# Reading a nanobody interface on the sulfurtransferase TusA

The binder covers a patch of the sulfurtransferase TusA from Litorivicinus lipolyticus where a strand, the loop after it and one face of a helix lie together. The helix presents acidic side chains alongside nonpolar ones. The binder, a nanobody, reaches this surface with two of its loops, CDR2 and CDR3.

Target sequence: MIIGMIDSEQGTKTLNTHGTWCPEPISLLSEAIDSMAPGQQIQLLCSDPAALRDVPKYCAALGHRLLQTDQDSDMNSCFLIQIK

Starting binder sequence: QVQLVETGGGLVQAGGSLRLSCAASGRTSSISLMAWFRQAPGTEREFVALITRRGFTLYADSVKGRFVISRDNDKNMAYLQMNSLKSEDTAIYYCGAALDMLSYNVLSEEAYDYWGQGTQVTVSS

Predicted starting complex, target first:
Amino acid sequence: MIIGMIDSEQGTKTLNTHGTWCPEPISLLSEAIDSMAPGQQIQLLCSDPAALRDVPKYCAALGHRLLQTDQDSDMNSCFLIQIK
Amino acid sequence: QVQLVETGGGLVQAGGSLRLSCAASGRTSSISLMAWFRQAPGTEREFVALITRRGFTLYADSVKGRFVISRDNDKNMAYLQMNSLKSEDTAIYYCGAALDMLSYNVLSEEAYDYWGQGTQVTVSS
Repeated sequence: MIIGMIDSEQGTKTLNTHGTWCPEPISLLSEAIDSMAPGQQIQLLCSDPAALRDVPKYCAALGHRLLQTDQDSDMNSCFLIQIK
Repeated sequence: QVQLVETGGGLVQAGGSLRLSCAASGRTSSISLMAWFRQAPGTEREFVALITRRGFTLYADSVKGRFVISRDNDKNMAYLQMNSLKSEDTAIYYCGAALDMLSYNVLSEEAYDYWGQGTQVTVSS
């Protein structure tokens, strides 16, 4: 019986959108989120600098929680998003 | 398990058109992505186009504006309409299916869990 097993065993999912340009990373993110449950987390990898503007706007508009934003280079960014 | 079968390949003159079909069977309701990749002799498989369950599409720059991917979820089919064909489009075309969009880059062949056997497209001048 699996009572009390939640969220922490599901791990963080990763969506790699390198090689795509806005709005494509957002479209892919939206599609991926459809198969995720509230409370799950997704790490979004982007190679489009516009993502730094667009991902926070998307999360705010839909109520998802943007937990962390990292920028590894002028183009590469990583976002940790918790699904609402 | 999902099985994929490509059809529609053949010999065509430059400037011509072909329509490839990919029929999926098995547990098809779990398919998130369908894609076409191609491989010419001596090269790695390269991404051509993908389509998501909702109908969002992406194309490789080399085929953008000439190829159209579409999907019929009721028939478990994906199609690749190839127009204005060029000799560099000569390749074996593979249909791929992914159960989810996670972990691997969707433009990479590693993202796809199932593959067909491929169909040859040859474009002559």

All structures here are computed, and every effect on binding is a judgment drawn from the predicted interface, not a measurement. Residues are numbered sequentially along each chain, not by an antibody scheme. Each design mutates the best binder so far, called the reference, and is compared with it.

## Contacts across CDR2 and CDR3

Design 1 is Asn105Leu + Leu107Asp. In the starting binder, Asn105 rests against target Asn16 and hydrogen-bonds to the backbone of target His18, while Leu107 lies on target Gly19. Is this design predicted to bind less or more avidly than the reference?

Result: Less avidly. The model cannot place the binder reliably, so the new contacts are unknown. Leucine has no side-chain hydrogen bond to offer, and aspartate puts a charge where a nonpolar contact was. Either could be responsible.

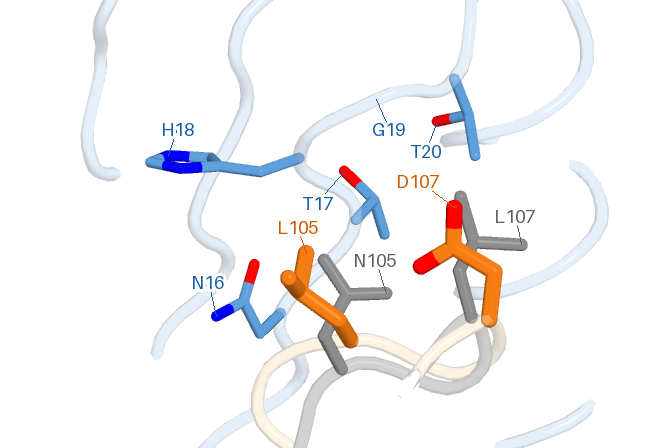
Asn105Leu + Leu107Asp is overlaid on the reference pose near target Asn16, His18 and Gly19, with old side chains gray, new ones orange and target residues blue. Each close-up shows one of several predicted models, with close polar atoms joined by dashes; the discussion ignores those that don't recur across predictions.

Design 2 is Arg54Gln + Leu102Lys. Binder Arg54 hydrogen-bonds to target Ser30 and Glu31 and forms a salt bridge with Asp34; binder Leu102 touches target Lys13 and Leu15. Is tighter binding expected?

Result: No; predicted binding is weaker. No dependable arrangement emerges. Losing the salt bridge may hurt, as may bringing a lysine near target Lys13, but the two effects cannot be separated.

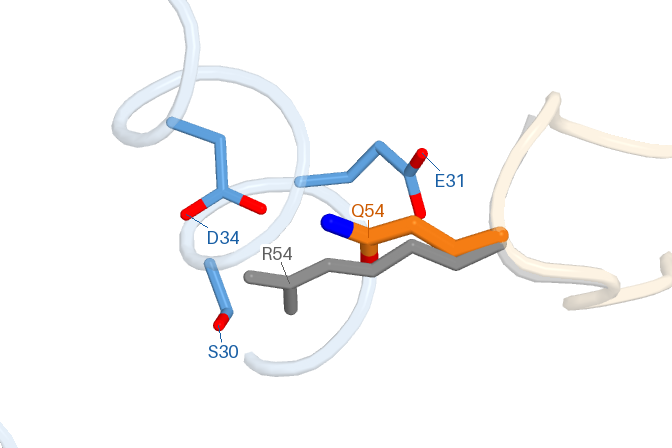
Arg54Gln is overlaid on the reference pose beside target Ser30, Glu31 and Asp34.

Design 3 is Thr52Asp + Ser103Asp. Binder Thr52 touches and hydrogen-bonds to target Glu31, and binder Ser103 pairs backbone to backbone with target Thr14. What do these mutations do to modelled binding?

Result: They are predicted to impair it, and the binder's position becomes uncertain. Repulsion between Asp52 and target Glu31 is plausible, although Asp103 may also contribute.

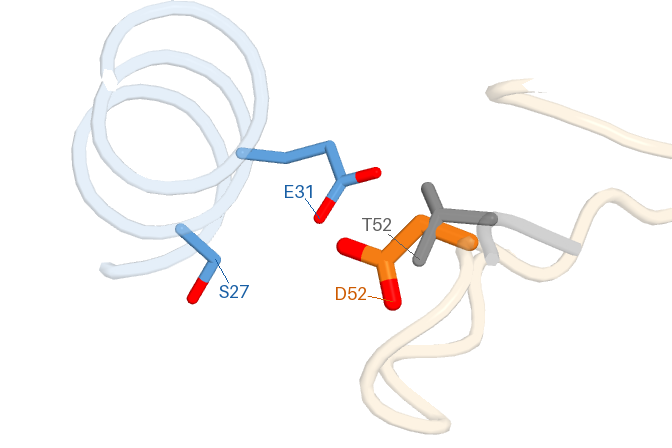
Thr52Asp is shown with target Ser27 and Glu31.

Design 4 is Asn105Leu + Val106Met. Binder Asn105 engages target Asn16 and His18, whereas Val106 only grazes target Asn16 and Leu28. What is the expected outcome relative to the reference?

Result: Binding is likely impaired, with no trustworthy model of the complex. Both designs containing Asn105Leu fall behind, which suggests that the asparagine matters, though neither isolates it.

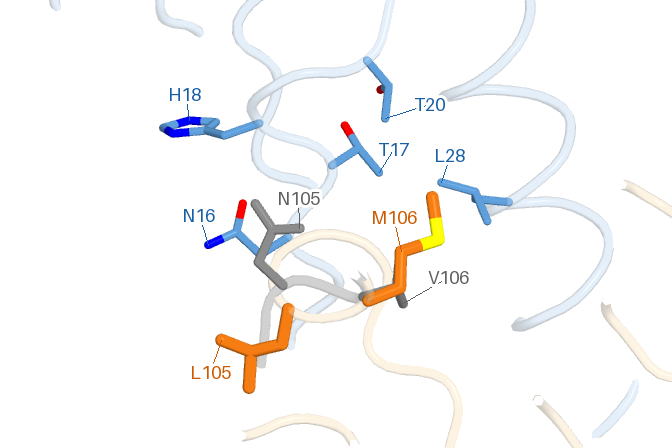
Asn105Leu + Val106Met is overlaid on the reference pose near target Asn16, His18 and Leu28.

## The helix face and the strand edge

Design 5 is Leu58Val. Binder Leu58 leans on Glu24 of the target helix. Does the mutation make the binder less effective in the prediction?

Result: No, it is predicted to be far more effective, and this design becomes the reference. Val58 touches target Thr20 as well as Glu24. Binder Leu107 also reaches Thr20, and binder Phe56 trades target Glu24 and Leu28 for Glu31. The shorter side chain may let the binder settle closer to the target loop.

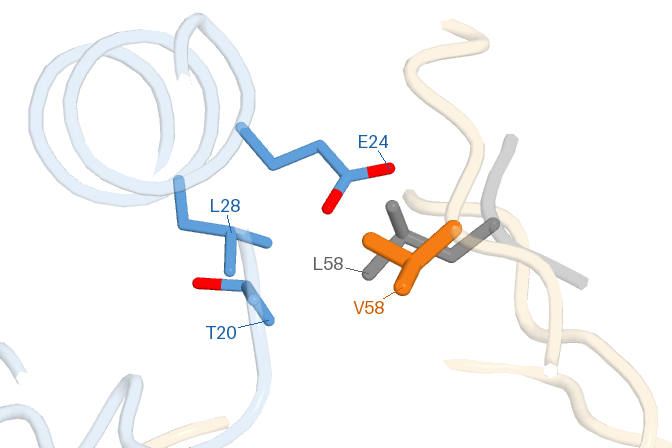
Leu58Val is shown with target Thr20, Glu24 and Leu28.

Design 6 is Phe56Leu. The ring of binder Phe56 now lies against target Ser27 and Glu31. What is the computed consequence for binding?

Result: Negligible, so Phe56 stays. Leu56 contacts target Ser27 and Leu28, while binder Met101 loses its contact with Leu28. The gains and losses may roughly cancel.

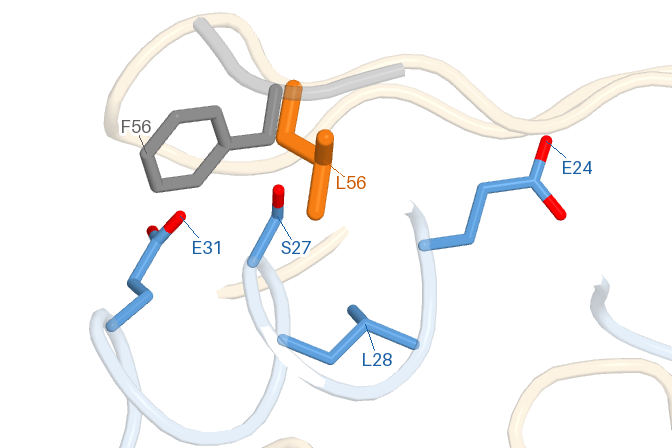
Phe56Leu appears beside target Ser27, Leu28 and Glu31.

Design 7 is Ser103Pro. The backbone of binder Ser103 hydrogen-bonds to that of target Thr14. Is the design predicted to bind less or more avidly?

Result: Far less avidly, by the prediction. Pro103 merely brushes target Thr14 and Asn16, and the hydrogen bond is gone. Proline lacks an amide hydrogen and restricts the backbone, so it probably disrupts pairing with the target strand.

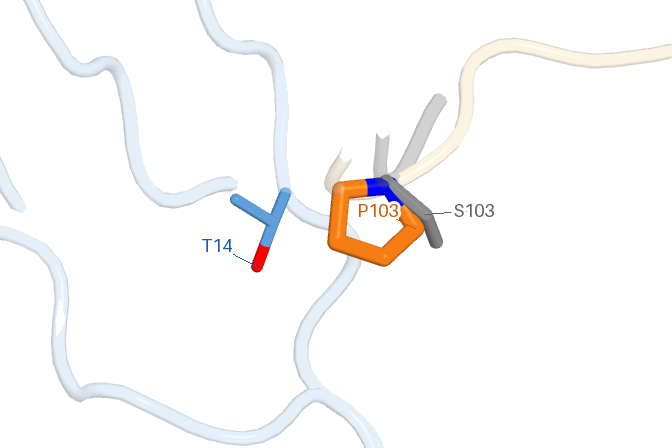
Ser103Pro is shown with target Thr14.

Design 8 is Val58Asn. Binder Val58 sits against target Thr20 and Glu24. Is this design expected to bind more tightly than the reference?

Result: No; predicted binding is much weaker, and the model settles on no reliable placement. Asparagine is close to valine in size but polar, which suggests that compactness alone is not enough here.

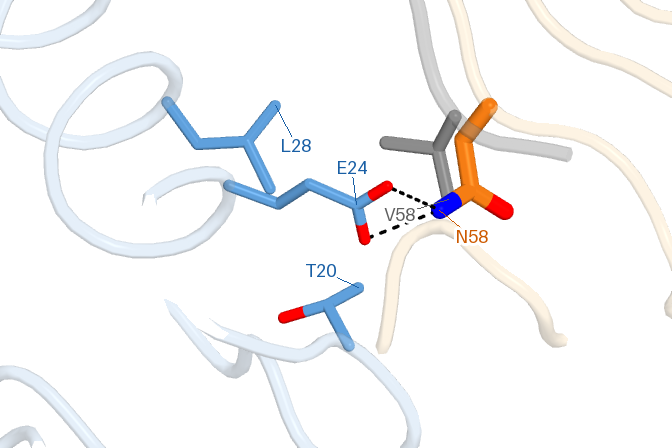
Val58Asn appears beside target Thr20, Glu24 and Leu28.

Design 9 is Ser103Gly. Binder Ser103 meets target Thr14 through a hydrogen bond between their backbones. What does this mutation do to modelled binding?

Result: It enhances predicted binding, and Gly103 joins Val58 in the reference. The same hydrogen bond persists, so the contacts do not explain the gain. Glycine may simply adopt the required backbone shape more easily.

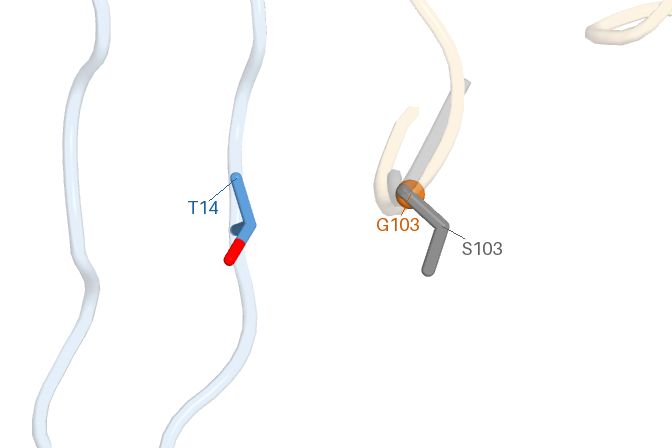
Ser103Gly is shown with target Thr14.

## The target loop and the neighbouring helix

Design 10 is Asn105Thr. Binder Asn105 lies against target Asn16 and hydrogen-bonds to the His18 backbone. What binding outcome is expected?

Result: Binding is likely to be greatly impaired. Thr105 keeps both contacts, but neighbouring binder Val106 loses the backbone hydrogen bond it makes with target Asn16 in the reference. Threonine branches close to the main chain and may distort this stretch.

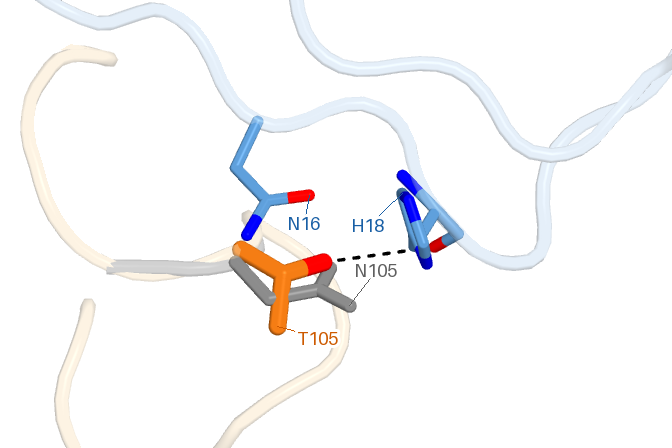
Asn105Thr appears with target Asn16 and His18.

Design 11 is Val58His. Binder Val58 fits against target Thr20 and Glu24. Does the mutation render the binder less effective in the model?

Result: Yes, it is predicted to be less effective. His58 retains both contacts and adds a hydrogen bond to Glu24, but binder Phe56 loses touch with target Glu31. As with leucine, the extra bulk may interfere with a close fit.

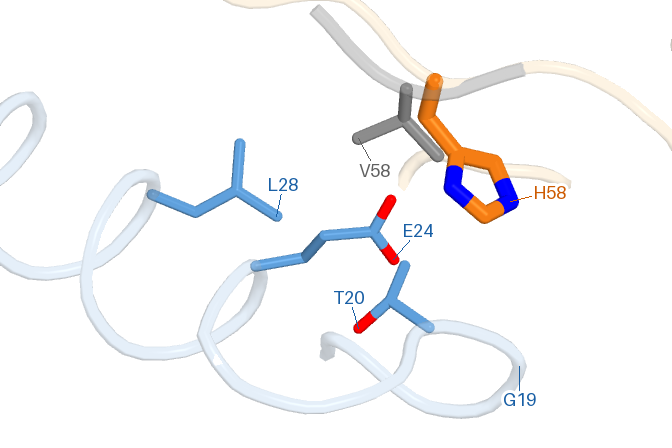
Val58His is shown among target Gly19, Thr20, Glu24 and Leu28.

Design 12 is Asn105His, again replacing the binder asparagine that meets target Asn16 and the His18 backbone. In brief, what is the computed consequence for binding?

Result: A steep decline. His105 preserves those interactions and also rests against His18, so the contacts do not account for the loss. Together with the threonine result, this suggests a site suited to asparagine's particular size and shape.

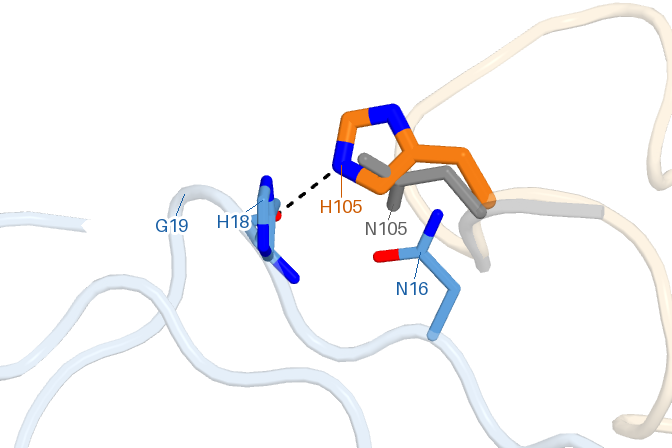
Asn105His appears beside target Asn16, His18 and Gly19.

Design 13 is Phe56Asp. Binder Phe56 covers target Ser27 and Glu31. Is the design predicted to bind less or more avidly than the reference?

Result: Less avidly, in the model. Asp56 still touches Ser27 but brings a negative charge close to Glu31. Binder Arg54 gains a salt bridge to Glu31, and binder Met101 reaches target Leu15, yet repulsion and loss of the ring probably outweigh these additions.

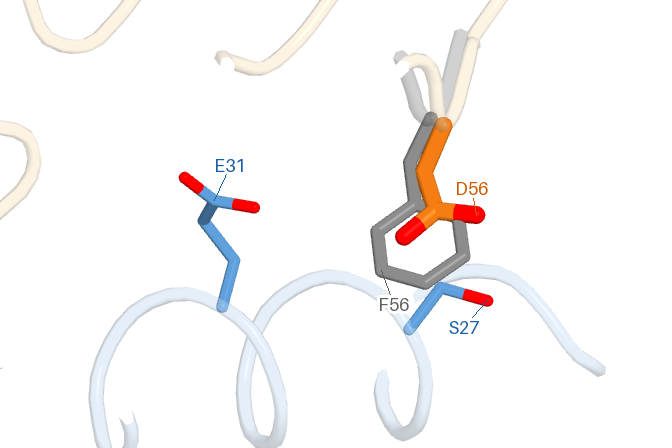
Phe56Asp is shown with target Ser27 and Glu31.

## The rim and centre of the interface

Design 14 is Arg54Tyr + Leu102Thr. Binder Arg54 hydrogen-bonds to target Ser30, makes a backbone hydrogen bond with Glu31, and touches Glu31 and Asp34. Binder Leu102 lies along target Lys13, Thr14 and Leu15. Is tighter binding expected?

Result: Yes, predicted binding is tighter, and both mutations enter the reference. Tyr54 gives up Ser30 but keeps the other contacts and hydrogen-bonds to Asp34. Thr102 stays on Lys13 and Thr14, while binder Met101 takes up contact with Leu15. Tyrosine may suit the helix surface, and threonine may leave room for Met101, but neither mutation is tested alone.

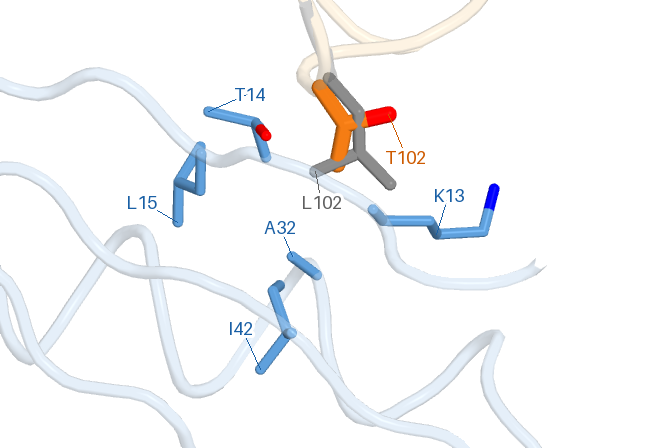
Leu102Thr is shown with target Lys13, Thr14, Leu15, Ala32 and Ile42.

Design 15 is Leu107Ala. Binder Leu107 lies over Gly19 and Thr20 in the target loop. What does the mutation do to modelled binding?

Result: It severely impairs predicted binding and leaves the binder's placement unresolved. Alanine is probably too short to cover the surface that target Gly19, having no side chain, leaves open.

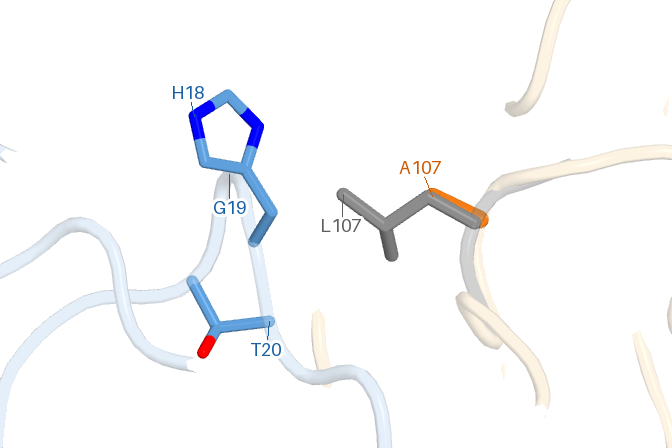
Leu107Ala is overlaid on the reference pose beside target His18, Gly19 and Thr20.

Design 16 is Met101Arg. Binder Met101 nestles between Leu15 on the target strand and Leu28, Glu31 and Ala32 on the helix. What is the expected outcome relative to the reference?

Result: Binding is likely far poorer, and no credible pose is found. Although Glu31 offers an opposite charge, this site is largely nonpolar and probably cannot accommodate a long, charged side chain.

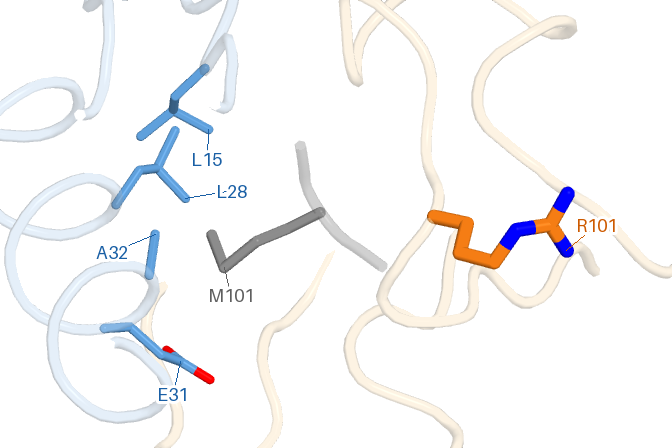
Met101Arg is overlaid on the reference pose among target Leu15, Leu28, Glu31 and Ala32.

Design 17 is Phe56Leu, now in a binder that also carries Tyr54, Thr102 and Gly103. Here binder Phe56 rests only on target Ser27. Does the mutation make the binder less effective in the prediction?

Result: Yes, predicted binding is weaker. Leu56 again touches target Ser27 and Leu28, but binder Met101 now loses target Leu15 as well as Leu28. Greater disturbance of Met101 may explain why a previously neutral mutation now carries a cost.

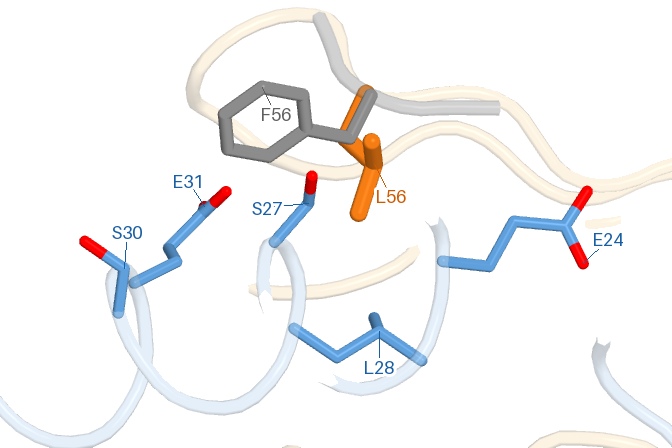
Phe56Leu appears with target Glu24, Ser27, Leu28, Ser30 and Glu31.

Design 18 is Thr52Asn. Binder Thr52 sits against target Glu31 and hydrogen-bonds to it. In brief, what is the computed consequence for binding?

Result: A large decline. Asn52 keeps both interactions, and target Glu31 gains a hydrogen bond from binder Ser32 and a salt bridge with binder Arg53. However, binder Tyr54 loses its backbone hydrogen bond to Glu31. The original geometry around this glutamate may matter more than extra partners.

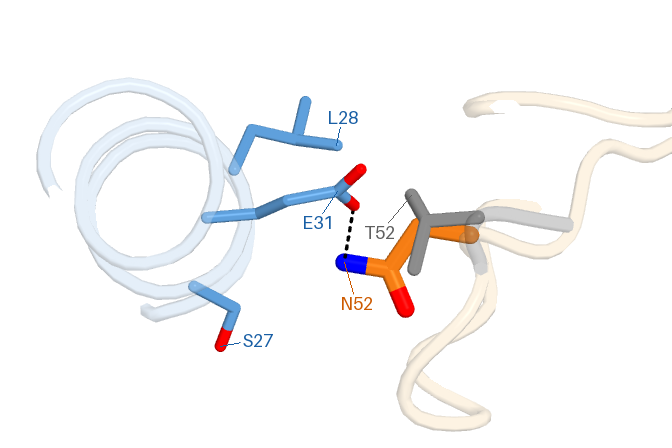
Thr52Asn is shown with target Ser27, Leu28 and Glu31.

Design 19 is Val106Ile. Binder Val106 pairs its backbone with that of target Asn16. Is the design predicted to bind less or more avidly?

Result: About equally avidly in the model, so Val106 stays. Ile106 keeps the pairing and reaches target Leu28, and binder Asn105 adds a hydrogen bond to Asn16. There appears to be room for the extra methyl group, but no clear benefit.

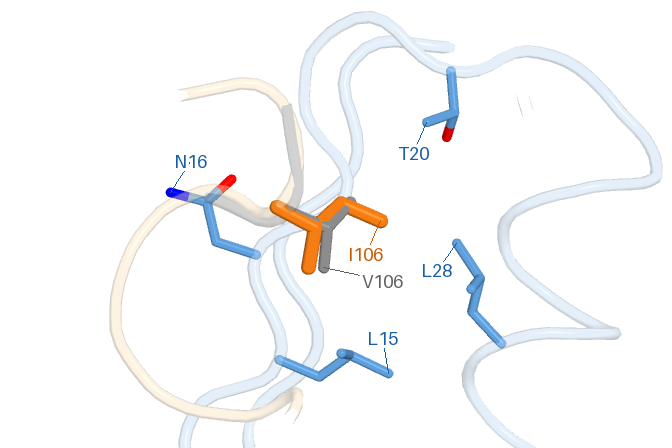
Val106Ile appears among target Leu15, Asn16, Thr20 and Leu28.

## The whole interface

The best binder overall is design 14, which carries Arg54Tyr + Leu58Val + Leu102Thr + Ser103Gly. It is predicted to bind far better than the starting binder, and its interface is modelled with confidence.

Final binder sequence: QVQLVETGGGLVQAGGSLRLSCAASGRTSSISLMAWFRQAPGTEREFVALITRYGFTVYADSVKGRFVISRDNDKNMAYLQMNSLKSEDTAIYYCGAALDMTGYNVLSEEAYDYWGQGTQVTVSS

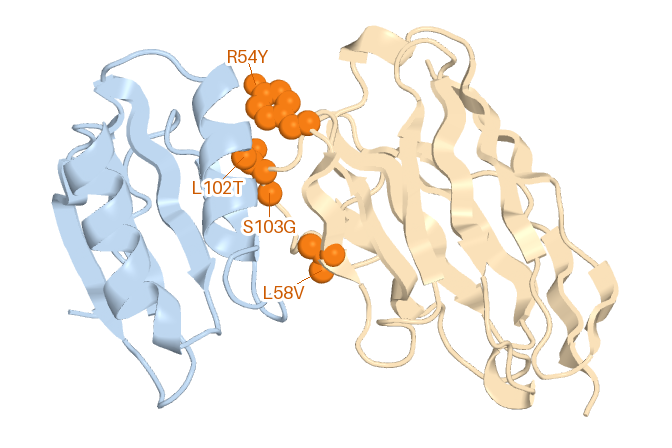
The final complex shows the target in pale blue and the binder in pale orange, with side chains that differ from the start as orange spheres.

Along the target helix, the predictions favor a CDR2 that holds target Glu31 through Thr52 and backbone hydrogen bonds from Arg53 and Tyr54. Tyr54 also hydrogen-bonds to target Asp34, though its benefit is seen only together with Thr102. Position 56 does best with an aromatic ring, and position 58 with compact, nonpolar valine.

Along the target strand and loop, they favor a CDR3 that pairs backbone to backbone, Gly103 with target Thr14 and Val106 with target Asn16, and keeps Asn105 to meet the target His18 backbone. Hydrophobic side chains flank this stretch: binder Met101 fills the space between strand and helix, and Leu107 covers target Gly19 and Thr20. Binder Asp100 forms a salt bridge with target Lys13, but no mutation tests its value.

The predictions disfavor acidic side chains near target Glu31, arginine at binder position 101, proline at 103, shortening Leu107 to alanine, and larger or polar residues at 58. Even modest polar replacements at 52 and 105 fare poorly. Overall, they favor preserving backbone hydrogen bonds and a close nonpolar fit over simply adding contacts.